Fitting a nanobody to the Haemophilus influenzae UPF0225 protein

How can a binder cover exposed aromatic and aliphatic side chains while also satisfying the charged groups among them? This site on UPF0225 protein CGSHiGG_04185 from Haemophilus influenzae poses that problem, mixing tryptophan, phenylalanine and leucine with lysine, arginine and glutamate. All structures and binding outcomes described here are computed, not measured.

Target sequence: MSEISTALSEDCPCQSSHHYADCCGKFHLRQAFPETAEQLMRSRYTAYVLKNIPYIVVTTVPSQQTLLKPRLLQEWADNTTWLGLEILKTESLTKTQSAVEFKAIFQGEECEQAHQERSIFVKIEDRWYFVDPTVSLPTMKQPCVCGSGKKFKHCCGGFL

Starting nanobody: EVQLVESGGGVVQPGGSLRLSCAASGFRIRYYSMYWYRQAAGIERELIARIVYIPKATYVDSVKGRFTISRDNSENTMYLQMNSLRAEDTGLYYCAALRGGDEETEENKYWGQGTLVTVSS

Folding the sequences together gives this model.
């Protein structure tokens, strides 16, 4: 029995109160695609929990995908024990950009700790992608990472 | 231009405390991993504390429980609170920064110039 098959019958790690198969699992298996930034964010959190690094790469804005280092992403996933996820706020910024603010709980050295982040997502050709601020970004006057042709300042960069 | 400027070093008695600051310009520290290194005379620079992009702090054994790394993203400044200082803590303290998505190598880090801490009676 594969690890994915076993996970399909369990509660989703993203703590949506749905089974993994009906929540993030269908997105990981590419049987469906997230329809909202929140669904994408939850599926990426779950991918880190399950160490599904290919999913992290393919759901990052395409122009940034070659800037990611899968070995480093794997290392971070291996060295972090995620304990839970709480969605604090979702926000439609434009027709194609949304923000998701969340709190991810992880095991610190002596106690549980929280990472709170406001993440920006962009819809490109009917698919949602994460805009990764930890890799090299264009200058504010250069074209946006999303491929719209707008200046970064007047597109995704304005929300970071 | 990217700069890291350390401050807060000085002379202190054993058992005393100091708080070091690392002010960053040219980038936002919230997307970076931040580091403190210490260099004693005649010895290679050693990593003593790290706070990664996801704010997980780690320390070498010799400073655990005595030193606390932290950061203030609004002031774009990282700190090192040093308590229960010992003579062997004497040295030049450097901060460093690494973009969150970059491989952790010396060549990928930005470095400060250092601030001197002397622990003596």
């Amino acid at each position: 029995m594969s690890e994915i098959s076993t996970a399909l019958s369990e509660d989703c790690p993203c703590q949506s109160s749905h089974h993994y198969a009906d929540c993030c699992g269908k997105f990981h298996l590419r049987q469906a695609f997230p329809e909202t930034a929140e669904q994408l964010m939850r599926s990426r959190y779950t991918a880190y929990v399950l160490k599904n690094i290919p999913y992290i790469v393919v759901t990052t804005v395409p122009s940034q995908q070659t800037l990611l280092k899968p070995r480093l992403l794997q290392e971070w996933a291996d060295n972090t024990t995620w304990l839970g996820l709480e969605i604090l706020k979702t926000e439609s910024l434009t027709k194609t950009q949304s923000a998701v603010e969340f709190k991810a709980i992880f095991q610190g050295e002596e106690c549980e700790q929280a990472h709170q982040e406001r993440s920006i997502f962009v819809k490109i050709e009917d698919r949602w992608y994460f805009v990764d601020p930890t890799v090299s970004l264009p200058t504010m006057k250069q074209p946006c990472v999303c491929g719209s042709g707008k200046k970064f300042k007047h597109c995704c960069g304005g929300f970071l | 231009e990217v700069q890291l400027v350390e401050s807060g070093g000085g002379v202190v008695q054993p058992g005393g405390s100091l708080r070091l600051s690392c002010a960053a310009s040219g980038f936002r520290i919230r997307y970076y991993s931040m580091y403190w290194y210490r260099q004693a005379a005649g010895i290679e620079r050693e990593l003593i504390a790290r706070i990664v992009y996801i704010p997980k702090a780690t320390y070498v054994d010799s400073v655990k429980g005595r030193f606390t790394i932290s950061r203030d993203n609004s002031e774009n400044t990282m700190y090192l609170q040093m308590n229960s200082l010992r003579a062997e803590d004497t040295g030049l303290y450097y901060c460093a920064a690494l973009r969150g998505g970059d491989e952790e190598t010396e060549e990928n880090k930005y470095w400060g110039q250092g601030t001197l801490v002397t622990v003596s009676s």

In the starting model, the nanobody's Ile54, in CDR2, rests against the target's Trp82, Phe106 and His115, while CDR3 reaches the target's Arg71, Leu72, Thr134 and Val135. Each variant is made from the best nanobody so far, called the parent sequence, and compared with it.

Variant 1. Problem: What does G100H in CDR3 do? Solution: Predicted binding is about the same, so the parent sequence stays. Histidine lies against the target's Trp76 and Thr134, which glycine only grazes. However, the binder's Gly101 loses its backbone hydrogen bond to target Thr134, and its Arg99 leaves target Thr134 and Val135. Gains and losses may cancel.

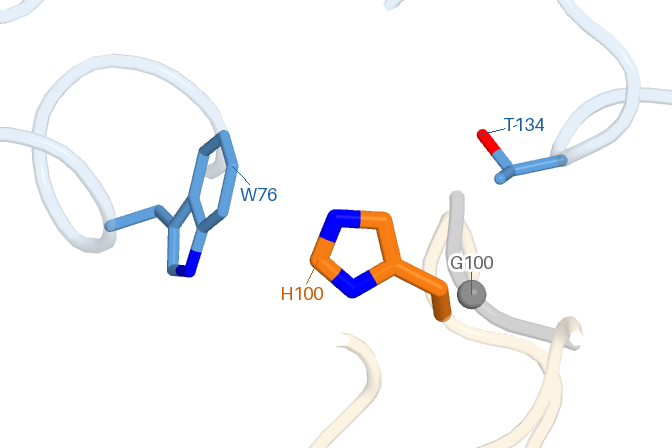
G100H beside target Trp76 and Thr134, with the old side chain gray, the new one orange and target residues blue. Dashes in these pictures mark polar contacts in a single prediction; the text goes by what most predictions agree on, which may be fewer bonds.

Variant 2. Problem: How do Y31S in CDR1, P55Y and A57R in CDR2, and G101W in CDR3 fare together? Solution: They are expected to hurt. In the parent sequence, Tyr31 meets target Pro133, Pro55 meets target His115, Ala57 brushes target Glu109, and Gly101 bonds to the target's backbone. The variant cannot be placed reliably, so no single mutation can be blamed.

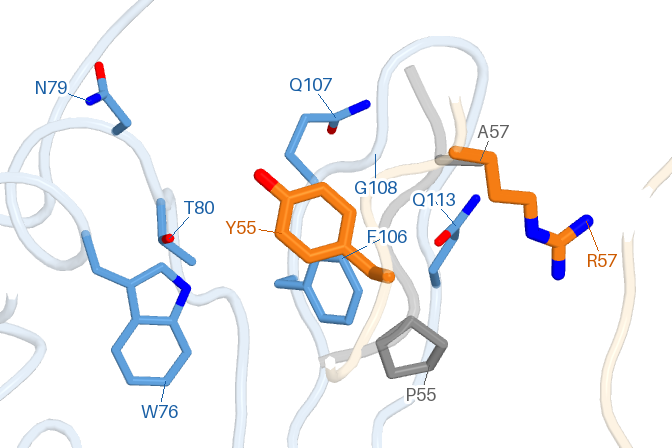
P55Y and A57R with nearby target residues, including Trp76, Phe106 and Gln113.

Variant 3. Problem: What follows from Y53H, a smaller ring in CDR2? Solution: By the model, binding becomes less likely. Tyrosine hydrogen-bonds to target Glu117 and leans on target Thr134. Histidine may be too short to do the same, though there is no dependable structure to check.

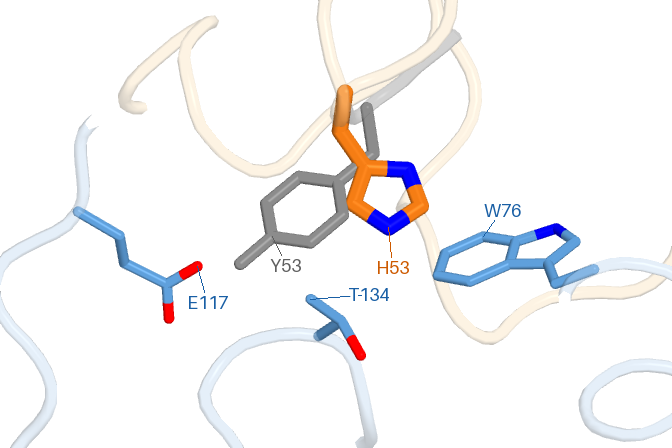
Y53H with target Trp76, Glu117 and Thr134.

Variant 4. Problem: What happens when A57D adds a negative charge to CDR2? Solution: It is expected to hurt badly. Alanine sits just within reach of target Glu109, so aspartate would plausibly bring like charges together. This is an inference, since the variant's position on the target is uncertain.

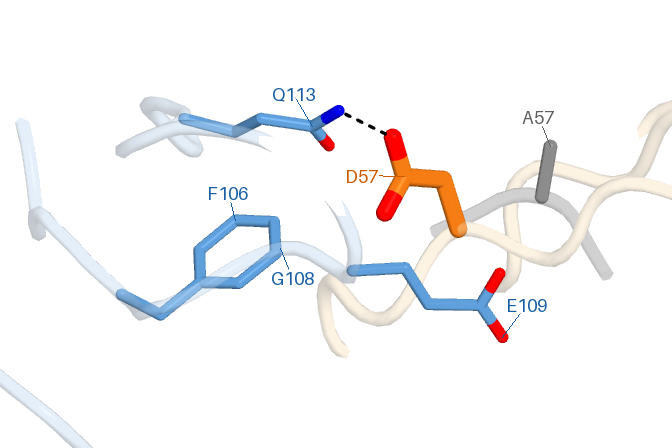
A57D with target Phe106, Gly108, Glu109 and Gln113.

Variant 5. Problem: What comes of S33H in CDR1 with G100H, G101L and D102E in CDR3? Solution: The set is expected to help, and this variant becomes the parent sequence. Leu101 trades glycine's backbone hydrogen bond for nonpolar contact with Leu72, Leu73 and Trp76 on a target helix. Glu102, longer than aspartate, forms a salt bridge with target Lys69, previously only grazed. His100 settles against target Trp76 and Thr134, and His33 just reaches Trp76, where serine had no lasting contact. G100H alone made little difference, which suggests that the others contribute, but the credit cannot be divided.

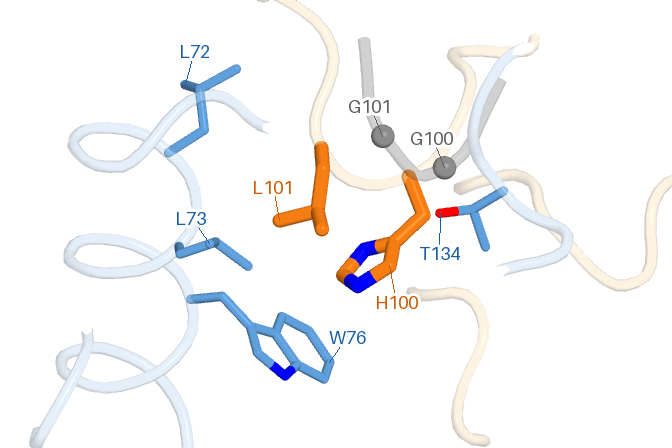
G101L and G100H with target Leu72, Leu73, Trp76 and Thr134.

Variant 6. Problem: What about Y31N in CDR1, K56M in CDR2, and R99S and E103D in CDR3? Solution: The model finds this variant much less likely to bind. All the replaced residues engage the target: Tyr31 covers its Pro133 and Thr134, Lys56 and Arg99 hydrogen-bond to its backbone at Asn79 and Thr134 respectively, and Glu103 pairs with its Arg71. Shorter or uncharged side chains may forfeit these interactions, but no reliable pose shows which loss matters.

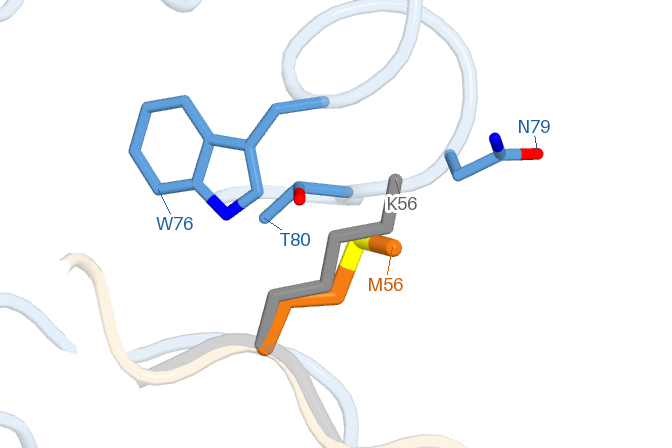
K56M with target Trp76, Asn79 and Thr80, the old binder overlaid on the new pose.

Variant 7. Problem: How does P55G, which removes a rigid ring from CDR2, affect binding? Solution: It is expected to help greatly and is carried forward. Proline contacts target Phe106 and His115 and makes a backbone hydrogen bond to target Gln113, whereas glycine only skims Phe106 and Gln113. These contacts do not explain the gain. Perhaps glycine allows a loop shape that proline forbids.

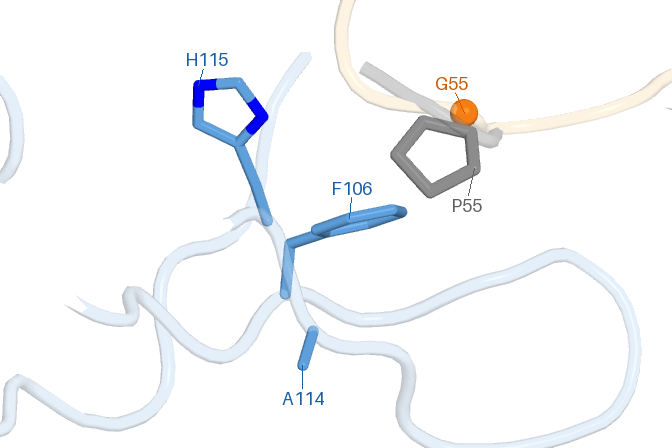
P55G with target Phe106, Ala114 and His115.

Variant 8. Problem: What is the effect of K56L in CDR2? Solution: Modelled binding is less likely, so lysine stays. Lysine lies along target Phe106, while leucine meets target Gly108 instead. The binder's Val52 also loses target Trp76, and its framework Lys64 loses a salt bridge to target Glu109, suggesting a disturbance beyond the mutated position.

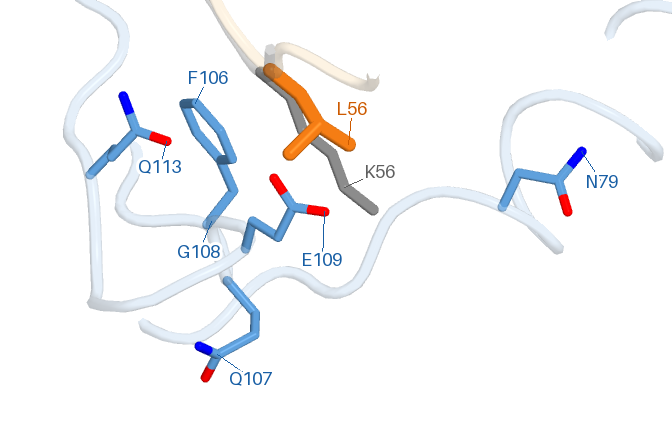
K56L with target residues including Asn79, Phe106 and Gly108.

Variant 9. Problem: How does Y53W, a larger ring in CDR2, compare? Solution: The mutation is expected to hurt. In this parent sequence, tyrosine rests on target Trp76. Tryptophan keeps that contact and adds target His115, so the contacts leave the decline unexplained. With histidine also disfavored, tyrosine's particular shape or its hydroxyl may matter.

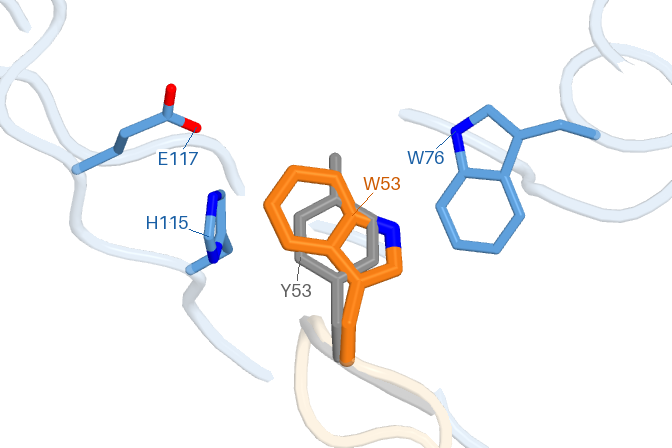
Y53W with target Trp76, His115 and Glu117.

Variant 10. Problem: What does R28T do in CDR1? Solution: It is expected to help slightly and joins the parent sequence. Neither arginine nor threonine holds a lasting contact with the target, so the interface offers no direct explanation.

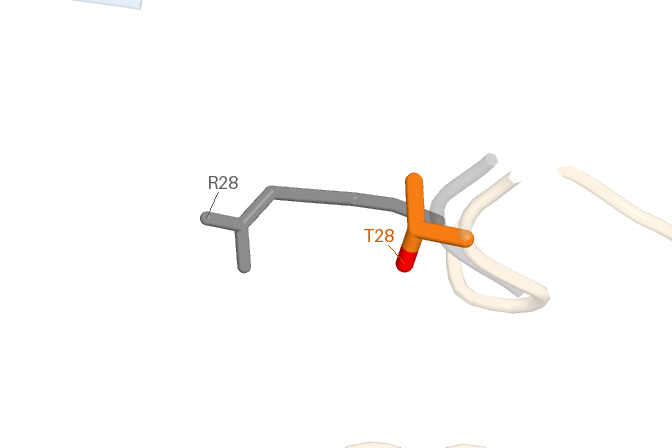
R28T, with no target residue near enough to be drawn.

Variant 11. Problem: How do H33N in CDR1 and V52T, K56S and A57T in CDR2 combine? Solution: Predicted binding hardly changes, and the mutations are not kept. Positions 33 and 52 let go of target Trp76, while Ser56 lacks lysine's hydrogen bond to target Asn79 and only brushes target Phe106. In possible compensation, Thr57 hydrogen-bonds to target Glu109, which alanine scarcely reaches, and the binder's Arg99 and Leu101 pick up target Val135 and Trp76 respectively.

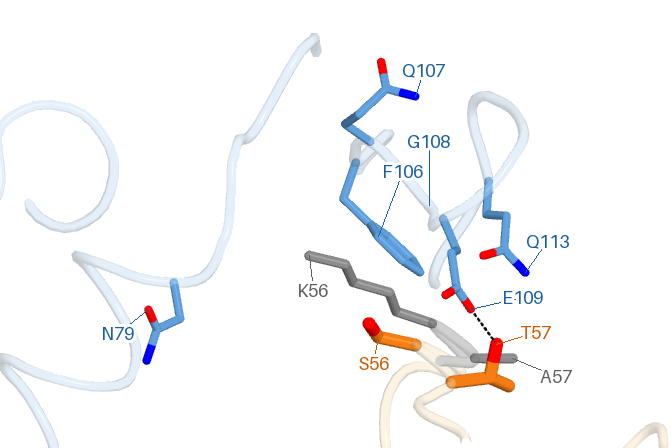
K56S and A57T with target residues including Asn79, Phe106 and Glu109.

Variant 12. Problem: How does K56L fare now that the parent sequence carries Thr28? Solution: Again it is expected to hurt. Leucine contacts target Phe106 and Gly108, but its side chain cannot replace lysine's hydrogen bond to the backbone of target Asn79. The binder's His33 also loses target Trp76. Keeping contact with Phe106 appears insufficient.

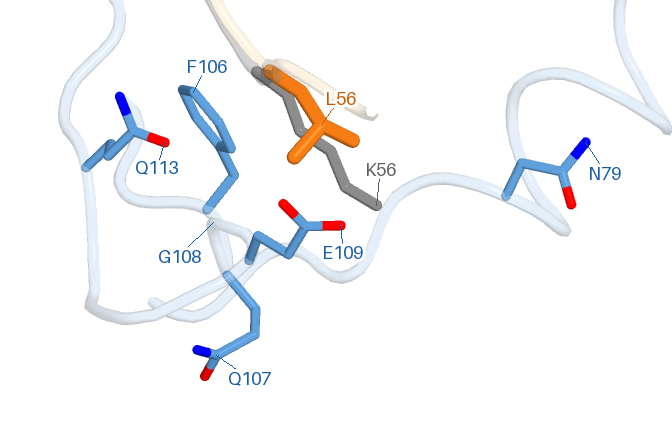
K56L with target residues including Asn79, Phe106 and Gly108.

Variant 13. Problem: What if K56Y puts an aromatic ring at the same position? Solution: By the model, binding is far less likely. No trustworthy pose emerges, but a bulky ring may fit poorly where flexible lysine spans target Asn79 and Phe106. That would be consistent with small serine being tolerated, albeit alongside other mutations.

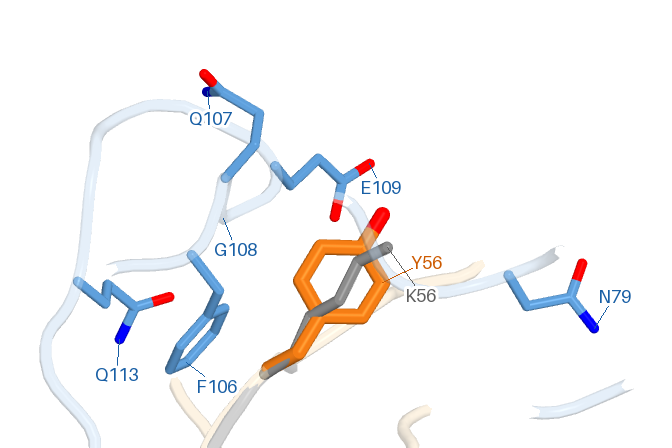
K56Y with target residues including Asn79, Phe106 and Gln113.

Variant 14. Problem: What results from T58Y in CDR2? Solution: It is expected to hurt, so threonine remains. A glancing contact with target Glu109 gives way to an equally faint one with target Asn79. Meanwhile, the binder's His33 and Glu103 slip off target Trp76 and Leu72 respectively, perhaps because the larger side chain shifts the nanobody.

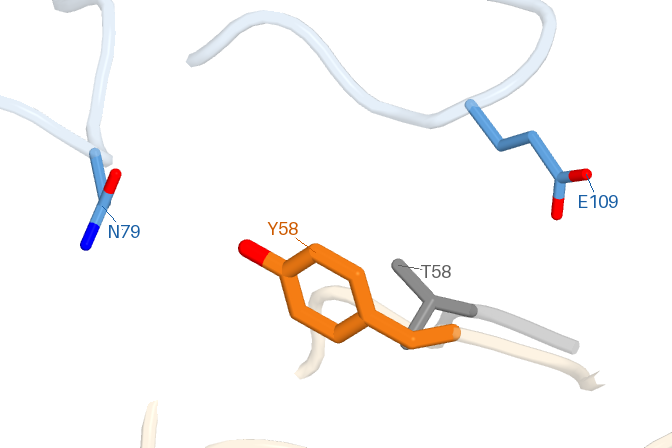
T58Y with target Asn79 and Glu109.

The best design overall is variant 10, which carries R28T, S33H, P55G, G100H, G101L and D102E. The model finds it far more likely to bind than the start, with moderate confidence in its interface.

Final nanobody: EVQLVESGGGVVQPGGSLRLSCAASGFTIRYYHMYWYRQAAGIERELIARIVYIGKATYVDSVKGRFTISRDNSENTMYLQMNSLRAEDTGLYYCAALRHLEEETEENKYWGQGTLVTVSS

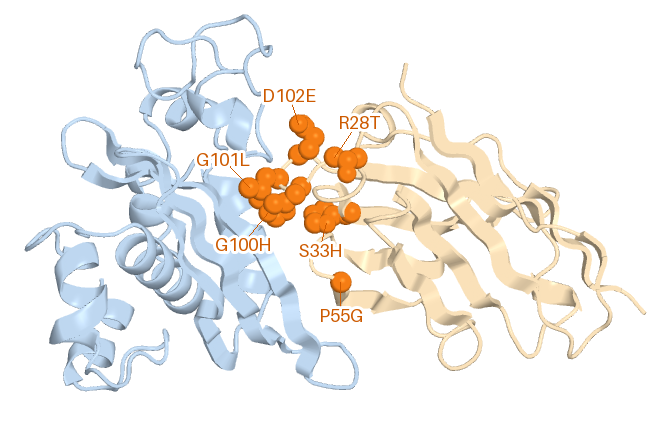
The final complex, with the target pale blue, the binder pale orange and side chains that differ from the start as orange spheres.

What does this target want from a binder? The predictions favor aromatic and nonpolar cover for its Trp76, supplied by the binder's His33, Val52, Tyr53, Ile54 and His100, with Ile54 also reaching target Trp82, Phe106 and His115. In CDR2 they favor tyrosine at 53, glycine at 55, whose backbone bonds to target Gln113 in the final model, and lysine at 56, which combines packing with a hydrogen bond.

Elsewhere, the favored design sets Leu101 against the target's helical leucines, and Tyr31 and Arg99 against its loop around Thr134. Opposite charges complete the interface: binder Glu102, Glu103 and Lys64 pair with target Lys69, Arg71 and Glu109 respectively. The predictions discourage aspartate at binder position 57, leucine or tyrosine at 56, histidine or tryptophan at 53, and tyrosine at 58, and they do not reward added contact for its own sake.